# Fitting an antibody to a Campylobacter acyl carrier protein

Let's begin with a phenylalanine, an aromatic ring lying next to a pair of glycines on our target, the acyl carrier protein of Campylobacter. Our binder, an antibody Fv, meets that ring and the greasy and acidic residues nearby.

Here is the target: MEEIRAIFKQIGKDEIDEFYEDLVFGGFIDSLDIINLVNAIENKFEIEIDLEDITPENFYSFQTIRELICKSQKK

And here is the starting design: VH: EVQLLESGGGLVQPGGSLRLSCAASGFTFSPYSMAWVRQAPGKGLEWVSLLSSGGDKTYYADSVKGRFTISRDNSKNTLFLQMNRLRVEDTAVYFCVRLRFEYFWIPELWGRGTLVTVSS VL: DIQMTQSPSTLSASVGDRVTMTCRASQTVFLAVAWYQQKPGKAPKLLIYQASNLQSGIPSRFSGSGSGTEFTLTISSLQPDDVATYYCQQNFSLYTFGLGTKVEIK

A model of the two together, with the target as the first chain:
Amino acid sequence: MEEIRAIFKQIGKDEIDEFYEDLVFGGFIDSLDIINLVNAIENKFEIEIDLEDITPENFYSFQTIRELICKSQKK
Amino acid sequence: EVQLLESGGGLVQPGGSLRLSCAASGFTFSPYSMAWVRQAPGKGLEWVSLLSSGGDKTYYADSVKGRFTISRDNSKNTLFLQMNRLRVEDTAVYFCVRLRFEYFWIPELWGRGTLVTVSS
Amino acid sequence: DIQMTQSPSTLSASVGDRVTMTCRASQTVFLAVAWYQQKPGKAPKLLIYQASNLQSGIPSRFSGSGSGTEFTLTISSLQPDDVATYYCQQNFSLYTFGLGTKVEIK
Repeated sequence: MEEIRAIFKQIGKDEIDEFYEDLVFGGFIDSLDIINLVNAIENKFEIEIDLEDITPENFYSFQTIRELICKSQKK
Repeated sequence: EVQLLESGGGLVQPGGSLRLSCAASGFTFSPYSMAWVRQAPGKGLEWVSLLSSGGDKTYYADSVKGRFTISRDNSKNTLFLQMNRLRVEDTAVYFCVRLRFEYFWIPELWGRGTLVTVSS
Repeated sequence: DIQMTQSPSTLSASVGDRVTMTCRASQTVFLAVAWYQQKPGKAPKLLIYQASNLQSGIPSRFSGSGSGTEFTLTISSLQPDDVATYYCQQNFSLYTFGLGTKVEIK
């Protein structure tokens, strides 16, 4: 969780923490923020996130983002 | 047969209220997120409201926020739309929509629609 | 506030023609586009989801492609039953529908 919080800080979304839900539909992050998050995540964890996995469901919360990272690492 | 059947539409004056119902049949209702989408006569489609399967997340288009309330009764397999302070621009066919289970953001099953006419 | 711009607004073609229509999003929606067919007096019907996945029960002459901001619906061989209005919709940030492409047979 601390690594994901640091990534949100890196993209200028310091106000978002592990207790936020519904990040996309709730309007807390937009598609530009998702591009920045994906880039930061891919660099940090040395992974490639598949285009079909870039969905509002997978970016719902810190927990779902963590699960996405784990899924992408197992490739 | 899997279907959604809307009711409660009709003619109402501006400022009035209507309550739409949508009866679901032929499938298990409670796990599905649901929506209302409307279409003004001769116009395109406009989303109105979304409701999660548990009823804990609701979403409204800016044009209806504060005036419309989406709700559900899973024991009766029914979705509702309470429409208050109706305006002429709310005139439309209102469709009940079942959202895709695995992709709950995507309208997949549509009802026949019920016409709401707001006219003085 | 993702706007979906469809073109053309009306498309006229002969039976058997390959027809294409496009949908452009005002910002990236990745793969989150669906396509619907609506005949007069009827509810819309889902054709394509996630840009290119064919919905169960839809004829294989329908296909979708694209990602990011530009998406295409193709009918490989136009049939009389395909006369309808076609809508694209993004579902990344809530929903926005395009204004539709009306397909006619000349």

Numbering runs sequentially along each chain. Every structure and outcome we discuss is computed, so each verdict reflects a modelled interface and no bench measurement.

That phenylalanine is target F25. At the outset, heavy-chain L50, Y59 and W105 and light-chain L94 gather around it, while light-chain F30 and F92 cover a neighbouring patch around target I34 and I54. We compare each candidate with the current lead, beginning with this design.

## 1. Heavy-chain 59 and light-chain 27

Per the model, Y to K at heavy-chain position 59, with Q to N at light-chain position 27, probably lowers affinity sharply. In the current lead, Y59 in CDR-H2 hydrogen-bonds to target D22 and rests against D22 and F25, while Q27 in CDR-L1 hydrogen-bonds to target S31. The candidate has no reliable placement, so we cannot read new contacts or divide the blame. Both substitutions are dropped.

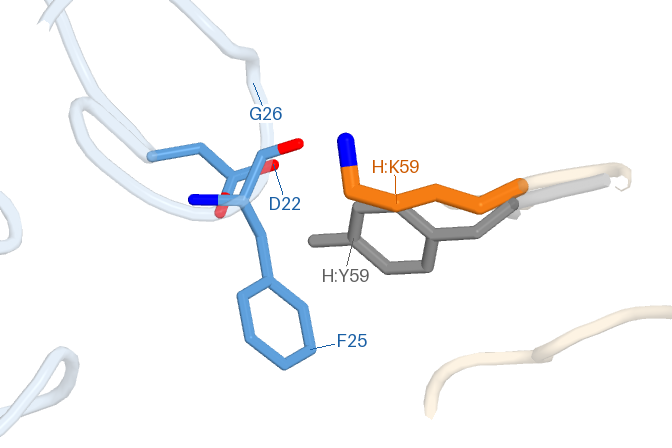
Heavy-chain Y to K at position 59, overlaid on the earlier pose, with the old side chain gray, the new one orange and target D22, F25 and G26 blue. Only one of the repeated predictions is pictured each time, with dashes for its possible hydrogen bonds; the discussion ignores those that don't recur across predictions.

## 2. Heavy-chain 59

Due to Y to K at heavy-chain position 59 alone, the predicted interaction is severely undermined. You might expect lysine to suit an aspartate, but it gives up target D22 and merely grazes F25, G26 and G27. Heavy-chain F104 gains target P56, while light-chain F30 loses target S31. Tyrosine stays, probably because it supplies both a flat packing surface and a well-placed hydroxyl.

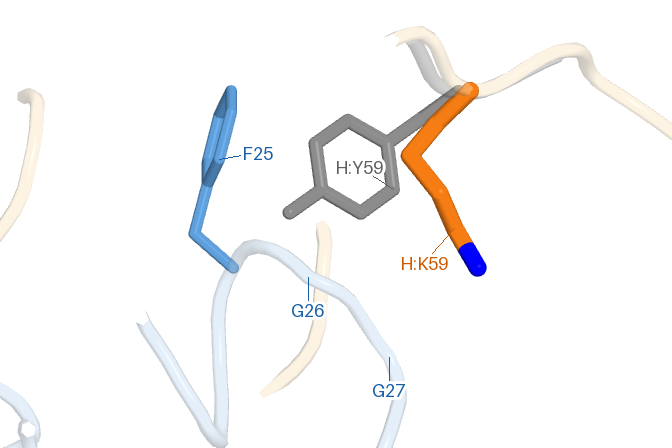
Heavy-chain Y to K at position 59 near target F25, G26 and G27, with the old binder overlaid on the new pose.

## 3. Light-chain 92

Owing to F to W at light-chain position 92, the modelled complex weakens. F92, in CDR-L3, nestles among target V24, S31, I34, I54, T55 and P56. Tryptophan keeps all but S31, and heavy-chain F104 picks up target F25 and P56. The larger ring presumably fits this hollow less neatly, and we keep phenylalanine.

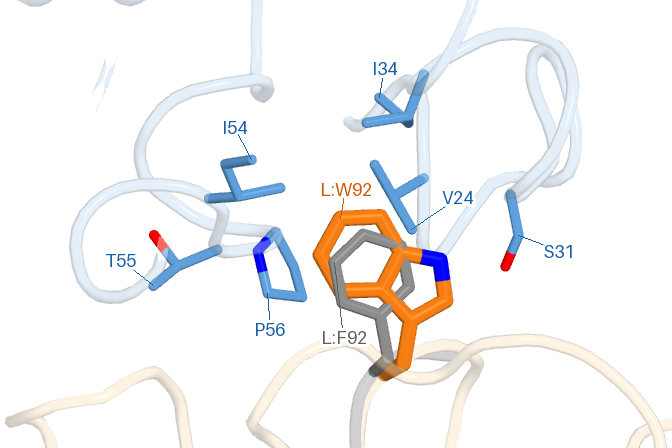
Light-chain F to W at position 92, among target V24, S31, I34, I54, T55 and P56.

## 4. Light-chain 92

Per the model, F to H at light-chain position 92 probably lowers affinity a great deal. The model can no longer place the antibody with confidence. Histidine is smaller and more polar, likely a poor partner for the target valine, isoleucines and proline around F92. The current lead stands.

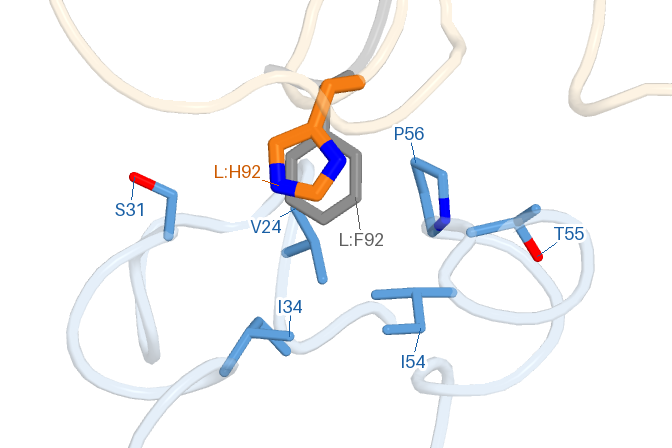
Light-chain F to H at position 92, overlaid on the earlier pose near target V24, I34, I54 and P56.

## 5. Heavy-chain 104

Due to F to I at heavy-chain position 104, the computed interaction is undermined. F104, in CDR-H3, leans on target E57. Isoleucine does too, and adds a hydrogen bond through its backbone, so the contacts don't explain the decline. Perhaps a flat ring suits this spot better than a branched chain. We leave isoleucine behind.

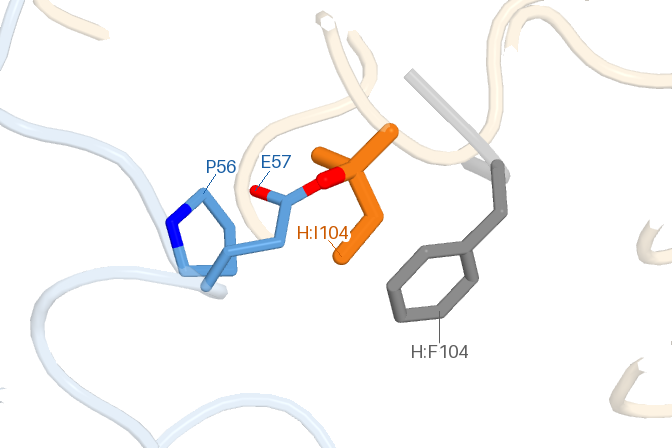
Heavy-chain F to I at position 104, beside target P56 and E57.

## 6. Heavy-chain 50 and light-chain 92

Owing to L to Q at heavy-chain position 50 and F to L at light-chain position 92, the predicted complex weakens greatly. No trustworthy pose emerges. Glutamine puts a polar amide where L50, in CDR-H2, touches target F25, and leucine offers less surface to the hollow F92 occupies. Either could be responsible, and neither is kept.

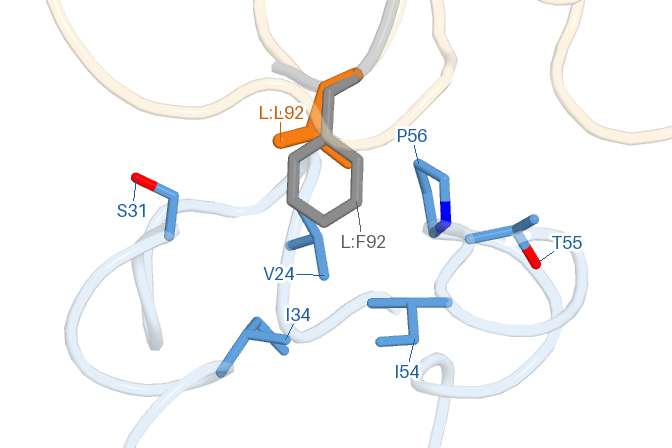
Light-chain F to L at position 92, overlaid on the earlier pose near target V24, I34, I54 and P56.

## 7. Heavy-chain 104 and 107

Per the model, F to Y at heavy-chain position 104, with P to L at heavy-chain position 107, probably boosts affinity. Y104 keeps target E57 and extends to F25 and P56. Heavy-chain K57 gains a hydrogen bond to target Y60, and light-chain Y95 settles against target F25.

Position 107, also in CDR-H3, makes no lasting target contact either way, though removing a proline could change how the loop sits. We cannot credit either substitution alone. Both enter the current lead.

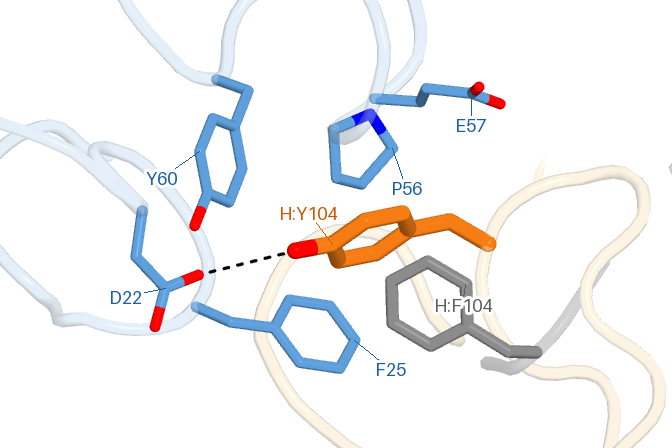
Heavy-chain F to Y at position 104 near target F25, P56, E57 and Y60, with the old binder overlaid on the new pose.

## 8. Light-chain 30

Due to F to K at light-chain position 30, the modelled interaction is badly undermined. F30, in CDR-L1, lies across target S31, I34, I35, L51 and I54. With lysine, the placement becomes uncertain. Burying a charge against such a greasy surface is probably too costly, so phenylalanine remains.

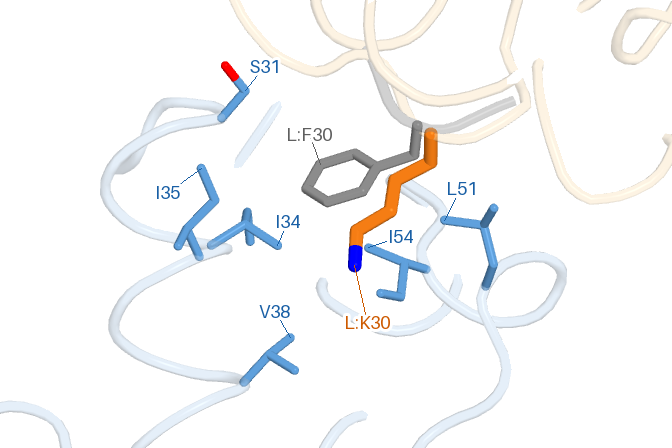
Light-chain F to K at position 30, overlaid on the earlier pose near target I34, I35, L51 and I54.

## 9. Light-chain 92

Owing to F to Y at light-chain position 92, the computed complex weakens drastically. Just one added hydroxyl leaves us without a dependable pose. Since bulkier tryptophan retains one, size alone seems an unlikely cause. More plausibly, the hollow around target V24 and I34 cannot accommodate a polar group at the ring's tip. We keep F92.

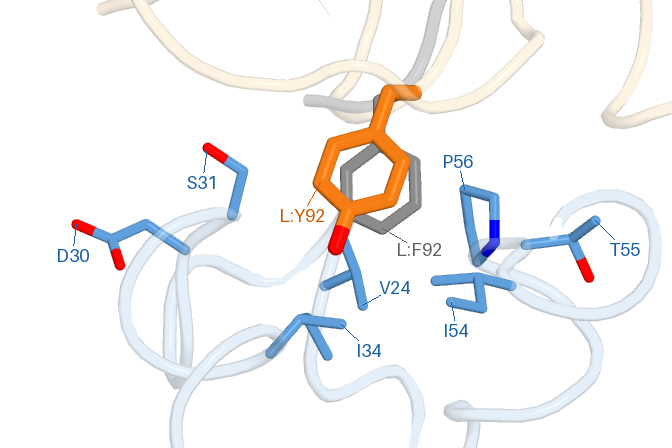
Light-chain F to Y at position 92, overlaid on the earlier pose near target V24, D30, S31 and I34.

## 10. Light-chain 31

Per the model, L to F at light-chain position 31 probably lowers affinity steeply. Both side chains touch target L51 and E52 from CDR-L1, so look at the surroundings: light-chain F30 loses target L51, and light-chain Y95 loses target F25. The ring may crowd its neighbour and shift the fit. Leucine stays.

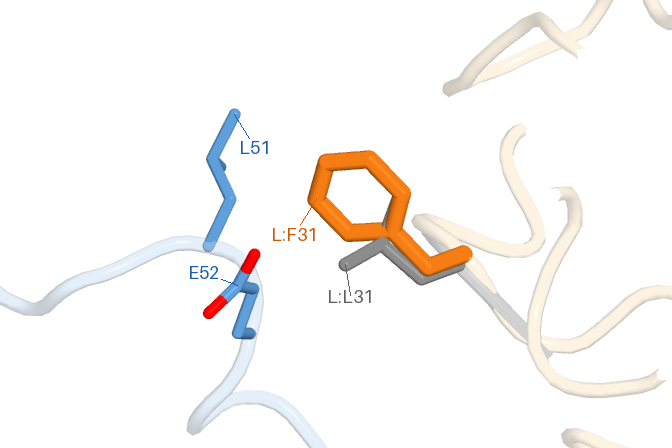
Light-chain L to F at position 31, beside target L51 and E52.

## 11. Light-chain 30

Due to F to Q at light-chain position 30, the predicted interaction is heavily undermined. Again the model cannot settle on a pose. Glutamine is neutral, so lysine's charge is probably only part of the story: target I34, I35, L51 and I54 seem to need a broad hydrophobic cover. The current lead is unchanged.

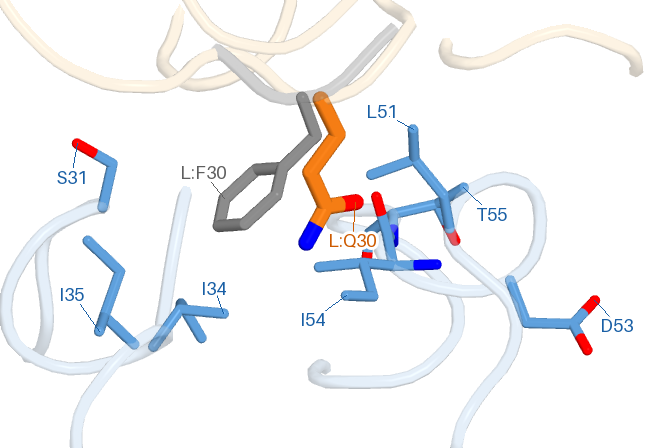
Light-chain F to Q at position 30, overlaid on the earlier pose near target I34, I35, L51 and I54.

## 12. Light-chain 30

Owing to F to Y at light-chain position 30, the modelled complex weakens. Tyrosine preserves most of the packing and hydrogen-bonds to the backbone of target S31 and I35, but no longer packs against I35. Keeping a ring apparently limits the damage, yet the new bonds may not repay the cost of burying a hydroxyl. We stay with F30.

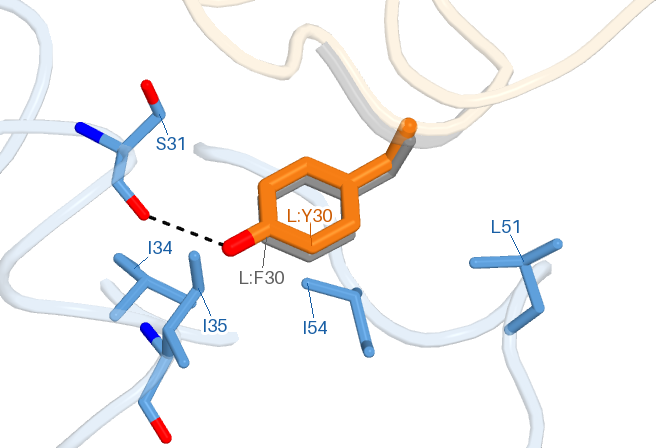
Light-chain F to Y at position 30, among target S31, I34, I35, L51 and I54.

## 13. Heavy-chain 103

Per the model, Y to K at heavy-chain position 103 probably boosts affinity. Y103, in CDR-H3, has no steady partner, and lysine only brushes target E57. Heavy-chain Y104 trades its packing on E57 for a backbone hydrogen bond, while heavy-chain K57 loses its bond to target Y60.

These contacts hardly explain the gain. A reasonable guess is that positive charge suits the acidic stretch of target E52, D53 and E57. K103 joins the current lead.

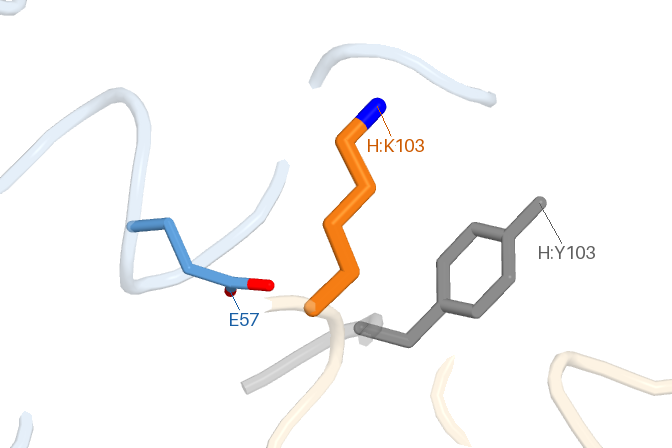
Heavy-chain Y to K at position 103, near target E57.

## 14. Heavy-chain 105 and light-chain 31

Due to W to H at heavy-chain position 105 and L to Y at light-chain position 31, the computed interaction is greatly undermined. W105, in CDR-H3, spans target F25 and E57, whereas histidine reaches only F25. Light-chain Y31 retains target L51 and E52, but light-chain F30 loses L51 and F92 loses target I54. That echoes phenylalanine at position 31, although we cannot separate the two substitutions. Both are discarded.

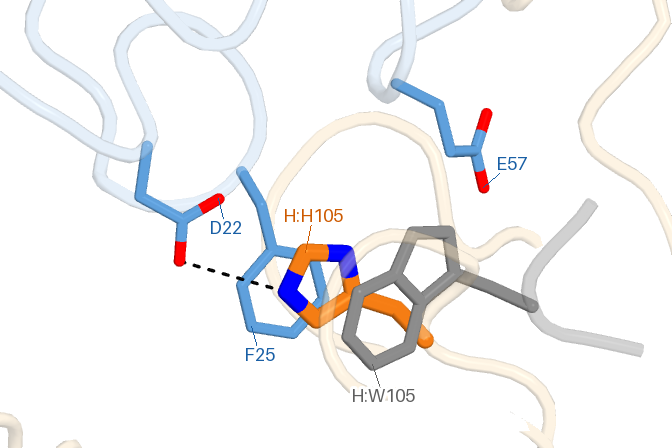
Heavy-chain W to H at position 105, near target D22, F25 and E57.

## 15. Light-chain 31

Owing to L to I at light-chain position 31, the predicted complex weakens. Target L51 and E52 remain in contact, so the partners offer no explanation. Isoleucine has the same size but branches nearer the backbone, which suggests that shape matters here. We retain leucine.

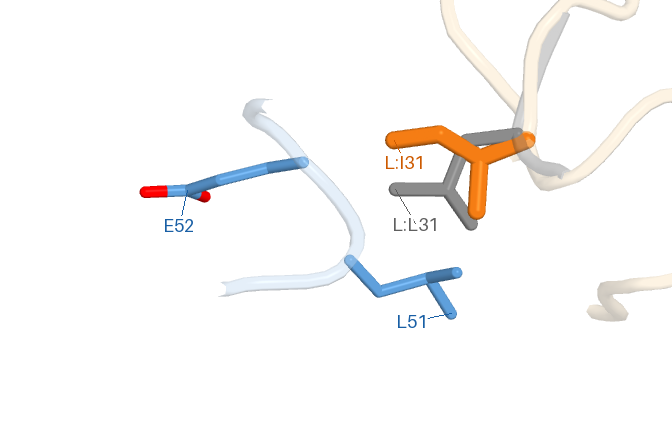
Light-chain L to I at position 31, beside target L51 and E52.

## 16. Light-chain 95

Per the model, Y to F at light-chain position 95 probably boosts affinity. In the current lead, Y95 in CDR-L3 only skims target F25; phenylalanine packs against it, perhaps because shedding the hydroxyl lets the rings approach. On the heavy chain, K57 regains its hydrogen bond to target Y60, F101 meets target E57 and K103 meets target E52, though Y104 loses its backbone bond to E57. We carry F95 forward.

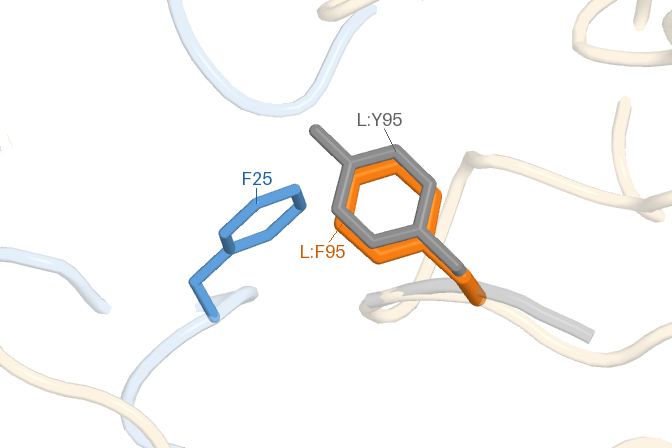
Light-chain Y to F at position 95, beside target F25.

## 17. Light-chain 94

Due to L to Y at light-chain position 94, the modelled interaction is strongly undermined. Like leucine, tyrosine touches target F25 from CDR-L3, and it even hydrogen-bonds to that residue's backbone. Meanwhile, heavy-chain K103 loses target E52. The contacts only partly account for so large a drop; the extra bulk may nudge the antibody out of position. L94 remains.

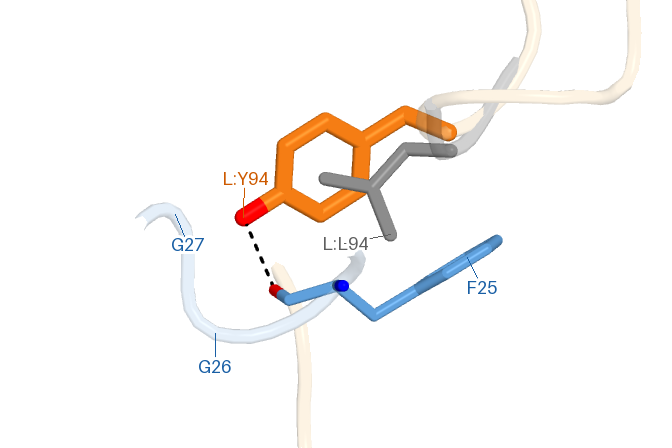
Light-chain L to Y at position 94, near target F25, G26 and G27.

## 18. Heavy-chain 101 and light-chain 92

Owing to F to V at heavy-chain position 101 and F to R at light-chain position 92, the computed complex weakens severely. No convincing pose survives. Valine removes the CDR-H3 ring that rests on target E57, and arginine brings charge to the largely nonpolar hollow of F92. The other results at position 92 make arginine a suspect, but this pair cannot establish that. We keep neither.

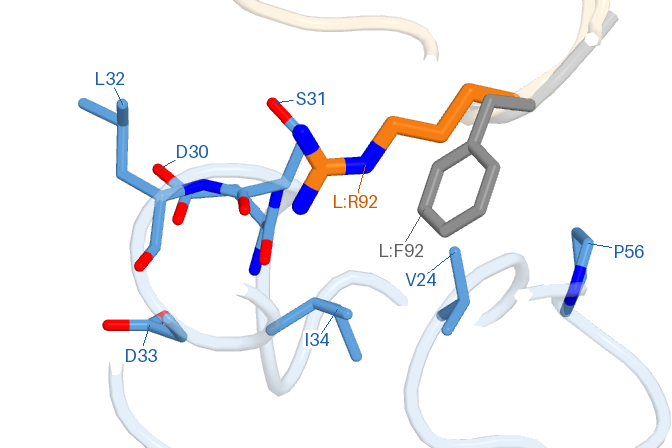
Light-chain F to R at position 92, overlaid on the earlier pose near target V24, D30, D33 and I34.

## The resulting design

The best design overall is candidate 16, which carries heavy-chain K103, Y104 and L107 and light-chain F95. Its modelled interface is confident, and its predicted binding is far better than the start's.

Here is its sequence: VH: EVQLLESGGGLVQPGGSLRLSCAASGFTFSPYSMAWVRQAPGKGLEWVSLLSSGGDKTYYADSVKGRFTISRDNSKNTLFLQMNRLRVEDTAVYFCVRLRFEKYWILELWGRGTLVTVSS VL: DIQMTQSPSTLSASVGDRVTMTCRASQTVFLAVAWYQQKPGKAPKLLIYQASNLQSGIPSRFSGSGSGTEFTLTISSLQPDDVATYYCQQNFSLFTFGLGTKVEIK

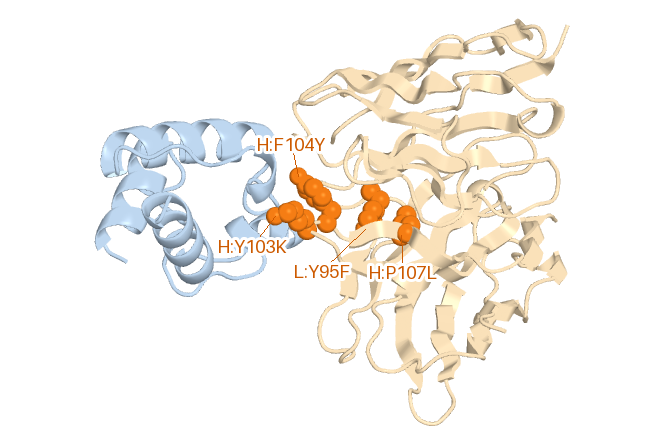
The whole final complex, with the target pale blue, the binder pale orange and side chains that differ from the start as orange spheres.

## What this target wants

So what do the predictions favor? First, phenylalanine at light-chain positions 30 and 92, covering the hydrophobic patch around target I34 and I54, with leucine alongside at 31. Light-chain Q27 and T28 edge that patch with hydrogen bonds to target S31.

Second, a largely nonpolar collar around target F25: heavy-chain L50, Y59 and W105, and light-chain L94 and F95. Y59 also hydrogen-bonds to target D22.

Third, polar and positive groups toward the acidic flank. In the final model, heavy-chain K103 forms a salt bridge with target D53, although it also lies near the like charge of target K71. Heavy-chain Y104, adopted together with L107, packs on target T55 and P56 and hydrogen-bonds to the backbone of I54. Heavy-chain F101 and W105 engage target E57, and heavy-chain K57 bonds to target Y60.

The predictions argue against charged or polar replacements at light-chain 30 and 92, larger rings at light-chain 31, 92 and 94, isoleucine at light-chain 31 or heavy-chain 104, and lysine at heavy-chain 59. On this surface, they favor a close hydrophobic fit over an extra hydrogen bond.